The target is a bacterial DUF427 domain-containing protein.

Target sequence: MKAVLKDIVLAESDHTEVVEKNQYFPREDVKVEYLKKSDKQYTCPWKGEATYYHIDTGDEHMDNGAWSYEDPKEKAKNIAGHVCFEKKLVME

Starting minibinder: GKKEKIKLIKKMVEKIEEEIKNGGEGIQQMLSDLLYFLESILENEELKKIYELLRYYLDYDIQKNKDKDKKKAYKELLKKIKKFLEKQ

Predicted structure:
Amino acid sequence: MKAVLKDIVLAESDHTEVVEKNQYFPREDVKVEYLKKSDKQYTCPWKGEATYYHIDTGDEHMDNGAWSYEDPKEKAKNIAGHVCFEKKLVME
Amino acid sequence: GKKEKIKLIKKMVEKIEEEIKNGGEGIQQMLSDLLYFLESILENEELKKIYELLRYYLDYDIQKNKDKDKKKAYKELLKKIKKFLEKQ
């Protein structure tokens, strides 16, 4: 799986976790230098508090295009620290 | 219970509607969670049709150039969910 903004690879992994049909990338497979922490607040009733990121590659930019659960609730512990992207960025 | 799920779903719909008014950036996660909770109350055929359309736009429409049309569809479907839940 890859996450790509224009021609820039943001993440690539063979070991994503799939939750709610969304691909969660292990943090080590993500280019975190392109992610800037957002002020957006959202708490999922069953996963816990989401951390949102703006994507900024220098040439390209997407507000709130990625998120993670840094300290998820019990049922979502398998995606702790994983990064998920807007679906239009995600491809095989 | 079902009454508490309906209250939660109404709250989620209102929050997504607010986010769409503010530009609609980053609503994919919120819509995914809405679909998760809707699955537990899909006995009614009208609601099931709305759910399937939401699922289509969120998970099966992979065309990047349709963001404006998708937001319009989300607004219409969320309004229908609210009307359905007010009858409950």
């Amino acid at each position: 799986m890859k996450a790509v903004l224009k021609d820039i690879v943001l993440a690539e992994s063979d070991h994503t976790e799939v939750v709610e049909k969304n691909q969660y990338f292990p943090r080590e497979d993500v280019k975190v230098e392109y992610l800037k922490k957002s002020d957006k607040q959202y708490t999922c009733p069953w996963k816990g508090e989401a951390t949102y990121y703006h994507i900024d590659t220098g040439d390209e930019h997407m507000d709130n295009g990625a998120w993670s659960y840094e300290d998820p609730k019990e049922k979502a512990k398998n995606i702790a620290g994983h990064v998920c992207f807007e679906k239009k960025l995600v491809m095989e | 219970g079902k009454k508490e799920k309906i209250k939660l779903i109404k709250k989620m719909v209102e929050k997504i509607e607010e986010e769409i008014k503010n530009g609609g950036e980053g609503i994919q996660q919120m819509l995914s969670d809405l679909l998760y909770f809707l699955e537990s109350i899909l006995e009614n055929e009208e609601l099931k049709k709305i759910y399937e359309l939401l699922r289509y736009y969120l998970d099966y429409d992979i065309q990047k150039n349709k963001d404006k049309d998708k937001k319009k569809a989300y607004k219409e479907l969320l309004k229908k969910i609210k009307k359905f839940l007010e009858k409950q």

Every structure and effect described here comes from computational prediction rather than measurement.

The first variant is E19D/I27V/S32N, and what it does to predicted binding is weaken it. The binder's S32 lies against target E20 and hydrogen bonds to target N22, whereas the larger asparagine only grazes them. D19 keeps the salt bridge to target K40, and position 27 stays marginal. Nearby, binder Q28 loses touch with target W67, and binder R55 and D59 with target K21. Crowding at 32 is a plausible cause, though the mutations are not tested separately.

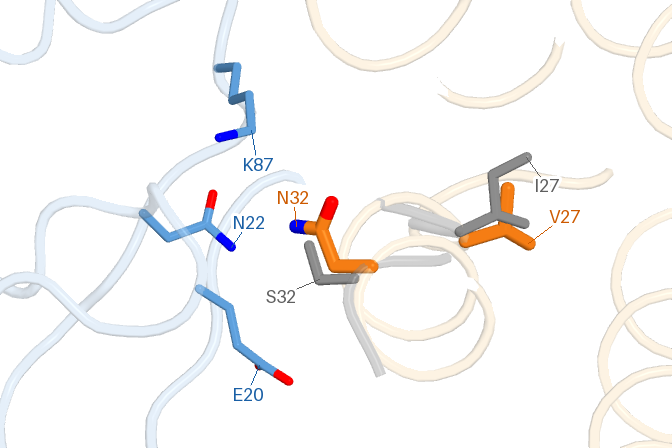
S32N and I27V near target E20, N22 and K87, with old side chains in gray, new ones in orange and target residues in blue. Here and below, any dashes link polar atoms that lie close in one sampled model; the description keeps to bonds found in a majority of the models.

The modelled affinity of E25Y, set against the parent sequence, comes out about even. The binder's E25 sits in a loop, close to the like charge of target D63. Tyrosine removes that pairing and still rests on D63, so the repulsion apparently costs little.

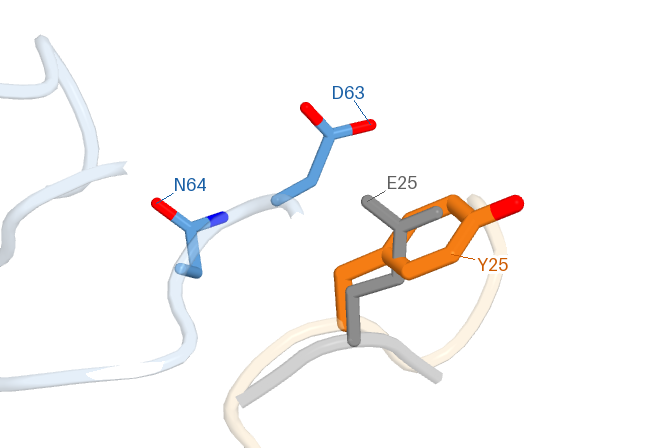
E25Y beside target D63 and N64.

Should E25N be adopted, the target is expected to be held about as tightly as before. Asparagine also removes the charge, but only brushes target K40, D63 and N64. Since a large ring and a small amide both do about as well as glutamate, this side chain probably contributes little.

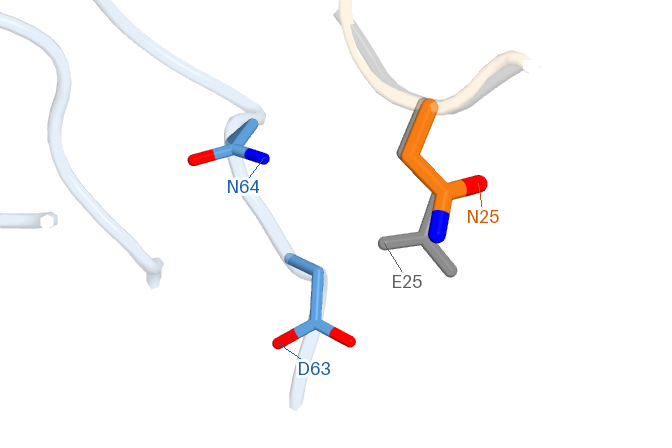
E25N beside target D63 and N64.

Against the parent sequence, E25Q/G26S/Q29R loses heavily on predicted affinity, and no reliable bound structure emerges. In the parent, the binder's G26 backbone hydrogen bonds to target Y52. Q29, on the second helix, nestles against target Y42, W67 and Y69, with hydrogen bonds to Y24, W67 and Y69. Arginine may be too long for this aromatic pocket, or the loop may need glycine's flexibility.

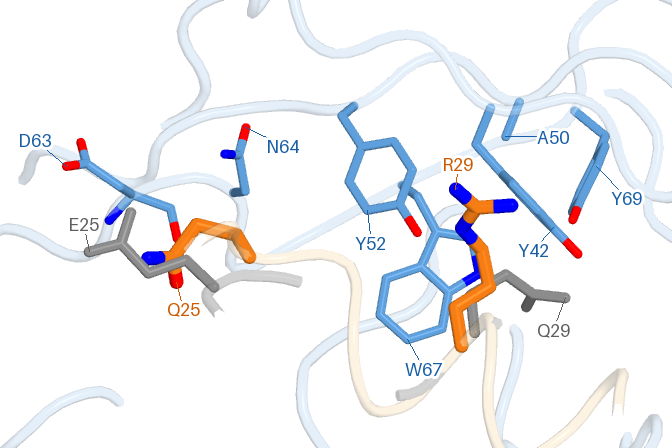
Q29R and E25Q laid onto the parent's pose, near target Y42, Y52, D63, W67 and Y69.

What E25R/Q29F/L58F does to computed binding is weaken it sharply, again leaving the binder's placement uncertain. Phenylalanine might seem a natural partner for an aromatic pocket, but it is bulkier than Q29 and cannot make its hydrogen bonds. That is a reasonable suspicion, although the added bulk at L58, which only skims target K87 from the third helix, could also matter.

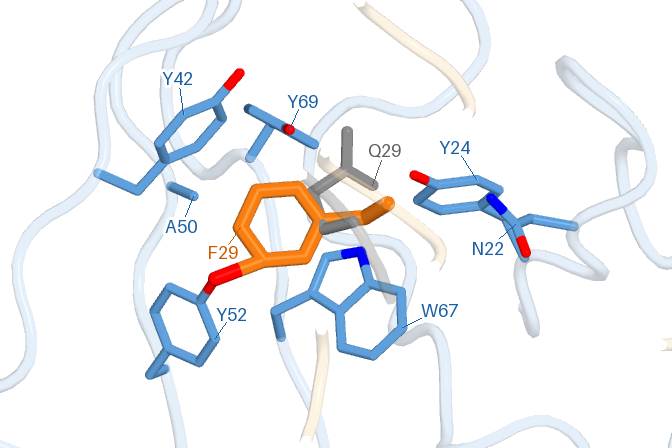
Q29F among target Y24, Y42, Y52, W67 and Y69.

The predicted affinity of E18A/E25D/Q28N comes out far behind the parent's. Binder position 18 has no lasting contact either way, and D25 remains near the like charge of target D63. The bigger change is on the second helix, where Q28 lies against target W67, E86 and K87 and hydrogen bonds to N22 and the K87 backbone. Asparagine, one carbon shorter, engages only E86, so lost reach is the likeliest explanation.

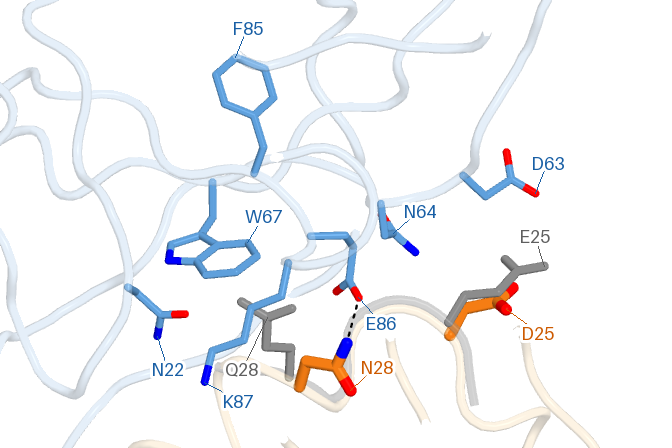
Q28N and E25D near target N22, D63, W67, E86 and K87.

Should E25Y/Q28R/F37M be adopted, the model expects the target to be held far more weakly, and it settles on no clear arrangement. E25Y is neutral alone, which points toward the other mutations. Arginine replaces the well-connected amide of binder Q28 with a long cation near target K87, while methionine removes the ring that binder F37 lays against target P45 and W46. Either could be costly.

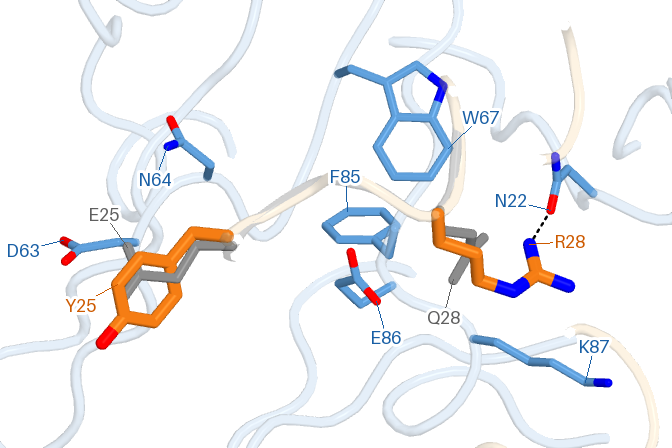
Q28R and E25Y near target N22, D63, W67, E86 and K87.

Against the parent sequence, K15R wins on predicted affinity. The binder's K15, on the first helix, hardly reaches target Y42. Arginine extends to hydrogen bond with the backbone of target Q41, and this bond seems to outweigh the approach to positively charged target K40. With a single mutation, the credit is clear, and K15R joins the parent sequence.

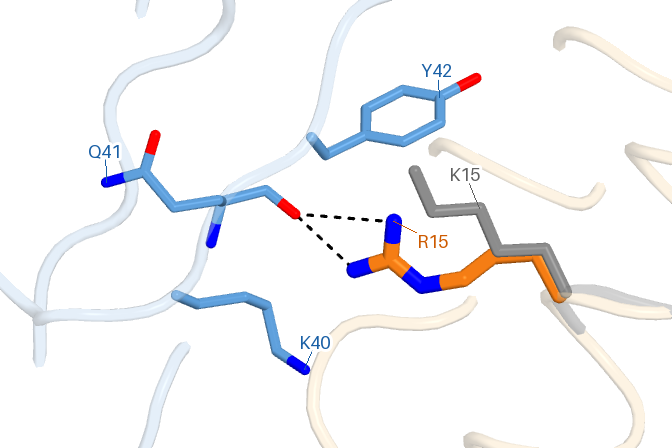
K15R beside target K40, Q41 and Y42.

What Q28K/Q29P/D67N does to modelled binding is weaken it greatly. Binder K28 forms a salt bridge with target E86, but gives up glutamine's contacts with N22, W67, F85 and K87. Proline at 29 touches target Y52 and W67, yet offers no side-chain hydrogen bonds and may strain the helix. On the binder's fourth helix, D67N removes the salt bridge to target K88. The new ion pair apparently cannot repay these losses.

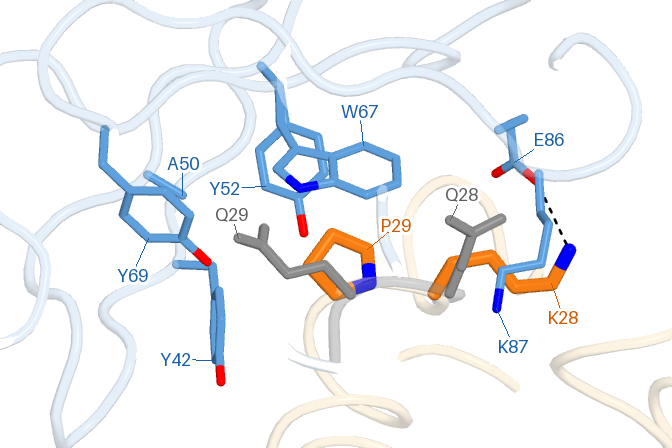
Q29P and Q28K near target Y52, W67, Y69, E86 and K87.

The computed affinity of Q28N/Q29S/D59N comes out far behind the parent's. Binder N28 again reaches only target E86. S29 hydrogen bonds to target Y52 and still touches W67, but lets go of Y42 and Y69. On the third helix, N59 reduces a salt bridge with target K87 to a hydrogen bond. The mutations are conservative on paper, but together they thin out the interface.

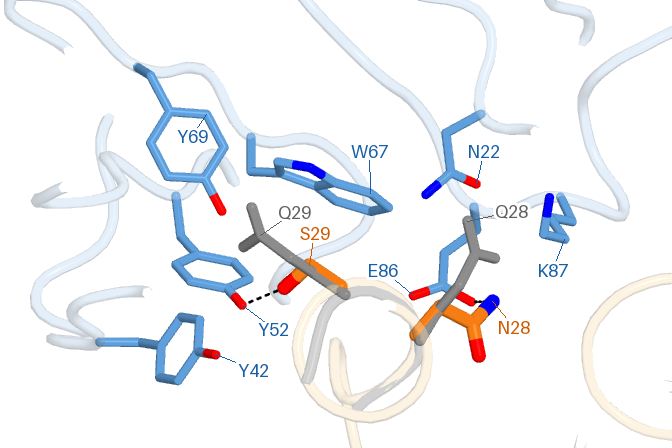
Q29S and Q28N near target N22, Y52, W67, Y69 and E86.

Should Q29D/L42A/I62N be adopted, the target is predicted to be held more tightly. Binder D29 stays against target W67 and Y69, keeps the Y69 hydrogen bond and adds a salt bridge to target K47. It also comes near acidic target E20, and the binder's G26 loses its bond to target Y52. Of the binder's loop mutations, L42A makes no steady contact, and I62N removes one with target K87. The salt bridge is the most appealing explanation, but no variant isolates it. All three mutations enter the parent sequence.

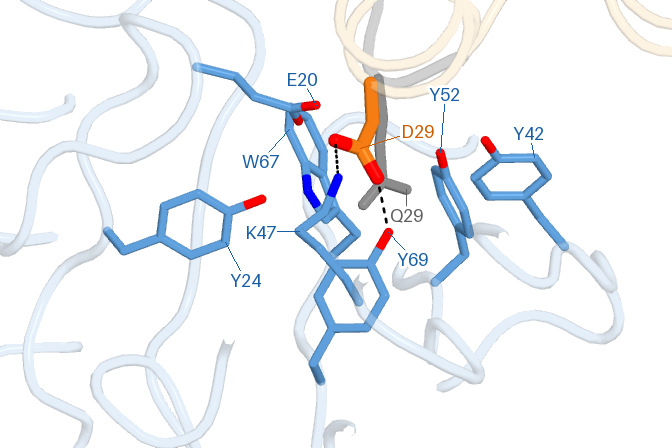
Q29D among target E20, Y42, K47, W67 and Y69.

Against this updated parent, L58A loses on predicted affinity. Leucine and alanine both barely reach target K87, so the effect looks indirect. Binder D59 switches its salt bridge from target K87 to K21, binder Y60 loses its hydrogen bond to K21, and binder D67 parts from target K88. Leucine may support the helix packing that positions these residues.

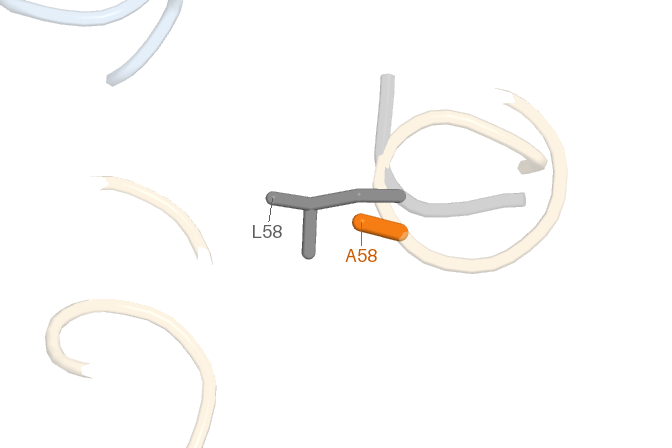
L58A, with no target residue close enough to be drawn.

What D29K/M30L/D67N does to predicted binding is weaken it severely, with no dependable model of the complex. Lysine reverses the charge at binder position 29, where aspartate pairs with target K47, so repulsion is a likely contributor. The variant also branches binder M30, which rests on target Y42, and removes the charge that pairs with target K88.

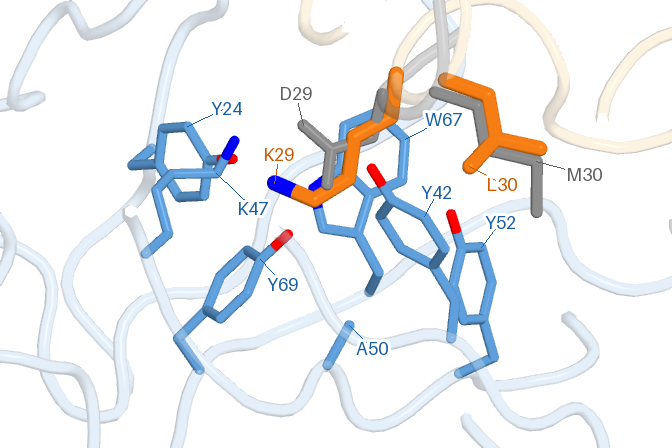
D29K and M30L laid onto the parent's pose, near target Y42, K47, W67 and Y69.

The modelled affinity of D33E/D59E/D67E comes out far behind the parent's, and the binding geometry is left unresolved. Every charge is preserved, but each side chain grows by one carbon. Binder D33 seems the most constrained, as it hydrogen bonds to target Y42, touches C44 and pairs with K47. D59 and D67 pair with target K87 and K88. Length probably matters for at least one of these acids.

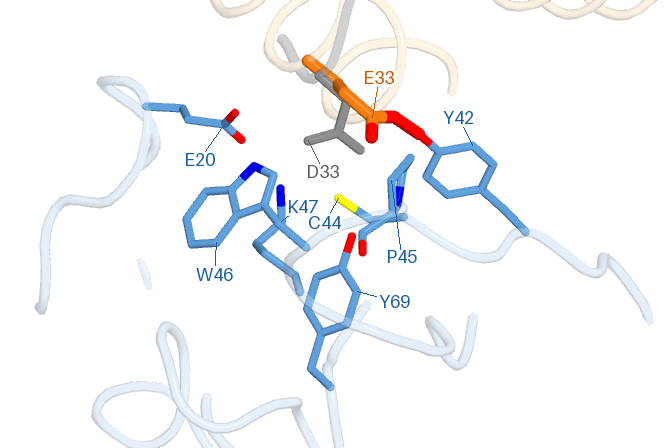
D33E near target E20, Y42, C44 and K47.

Should G26S/M30V/D67E be adopted, the target is expected to be held much more weakly, and no convincing complex forms in the model. Binder G26 now only skims the target, but glycine may allow a loop shape that serine disfavors. Valine is shorter than M30 and less suited to a helix, so it may miss target Y42. Glutamate at 67 could misplace the charge facing target K88. These possibilities cannot be separated here.

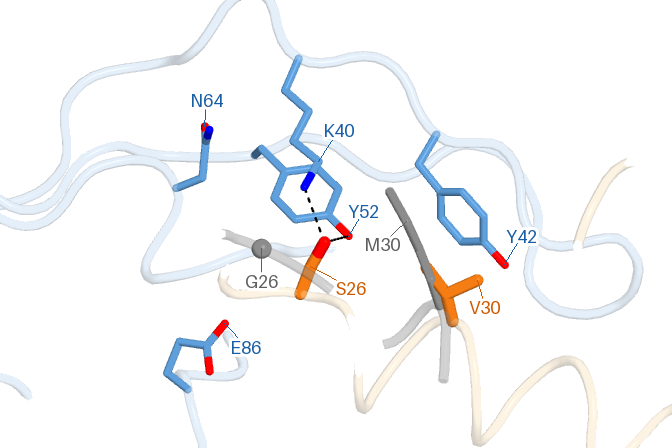
G26S and M30V near target K40, Y42, Y52, N64 and E86.

Against the parent sequence, S32K loses badly on predicted affinity, with no trustworthy pose. Binder S32 sits close against target E20 and N22. Lysine could in principle pair with E20, but there is probably too little room, and target K21 and K87 are nearby. A size limit would also fit the earlier variant containing S32N.

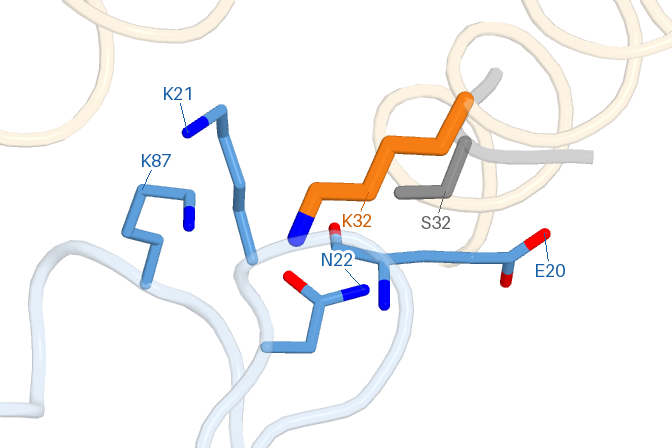
S32K laid onto the parent's pose, near target E20, K21, N22 and K87.

What S32A does to computed binding is leave it about as is. Alanine keeps the contact with target E20 and drops the hydrogen bond to N22. Alongside the asparagine and lysine variants, this suggests that small size matters more here than the hydroxyl. The parent keeps its serine.

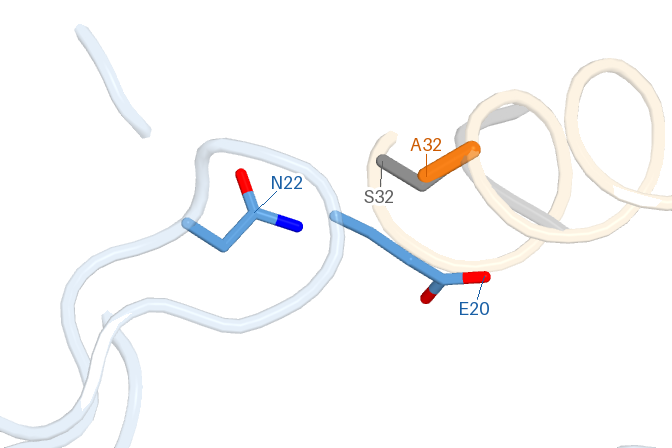
S32A beside target E20 and N22.

The best design overall is K15R/Q29D/L42A/I62N, with a confidently modelled interface and predicted binding far better than that of the starting design.

Final sequence: GKKEKIKLIKKMVERIEEEIKNGGEGIQDMLSDLLYFLESIAENEELKKIYELLRYYLDYDNQKNKDKDKKKAYKELLKKIKKFLEKQ

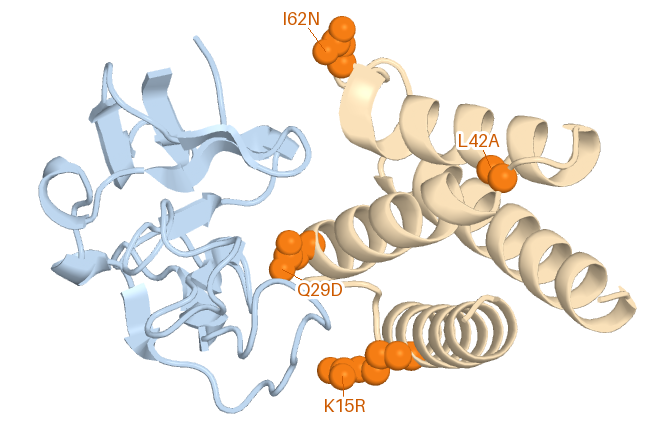
The final complex, with the target in pale blue, the binder in pale orange and side chains that differ from the start as orange spheres.

The predictions favor a binder whose second helix presents closely fitted, mostly polar side chains. They favor glutamine at 28, reaching target N22, W67 and the K87 backbone, since every variant replacing it fares far worse, though always alongside other mutations. The best design has aspartates at 29 and 33 to meet target K47 among the aromatic rings, and position 32 does best with serine or alanine. It also retains hydrophobic cover, with M30 on target Y42, Y36 and F37 on W46, and L8 and F37 on P45.

Around that center, the models favor arginine at 15 for the target's Q41 backbone and leucine at 58, probably as structural support. Binder E19, D59 and D67 supply acidic partners for target K40, K87 and K88, while position 25 tolerates quite different side chains. The changes to avoid, by these predictions, are bulky or positive residues at 28, 29 and 32, a shortened side chain at 28, and lengthening the aspartates at 33, 59 and 67 together.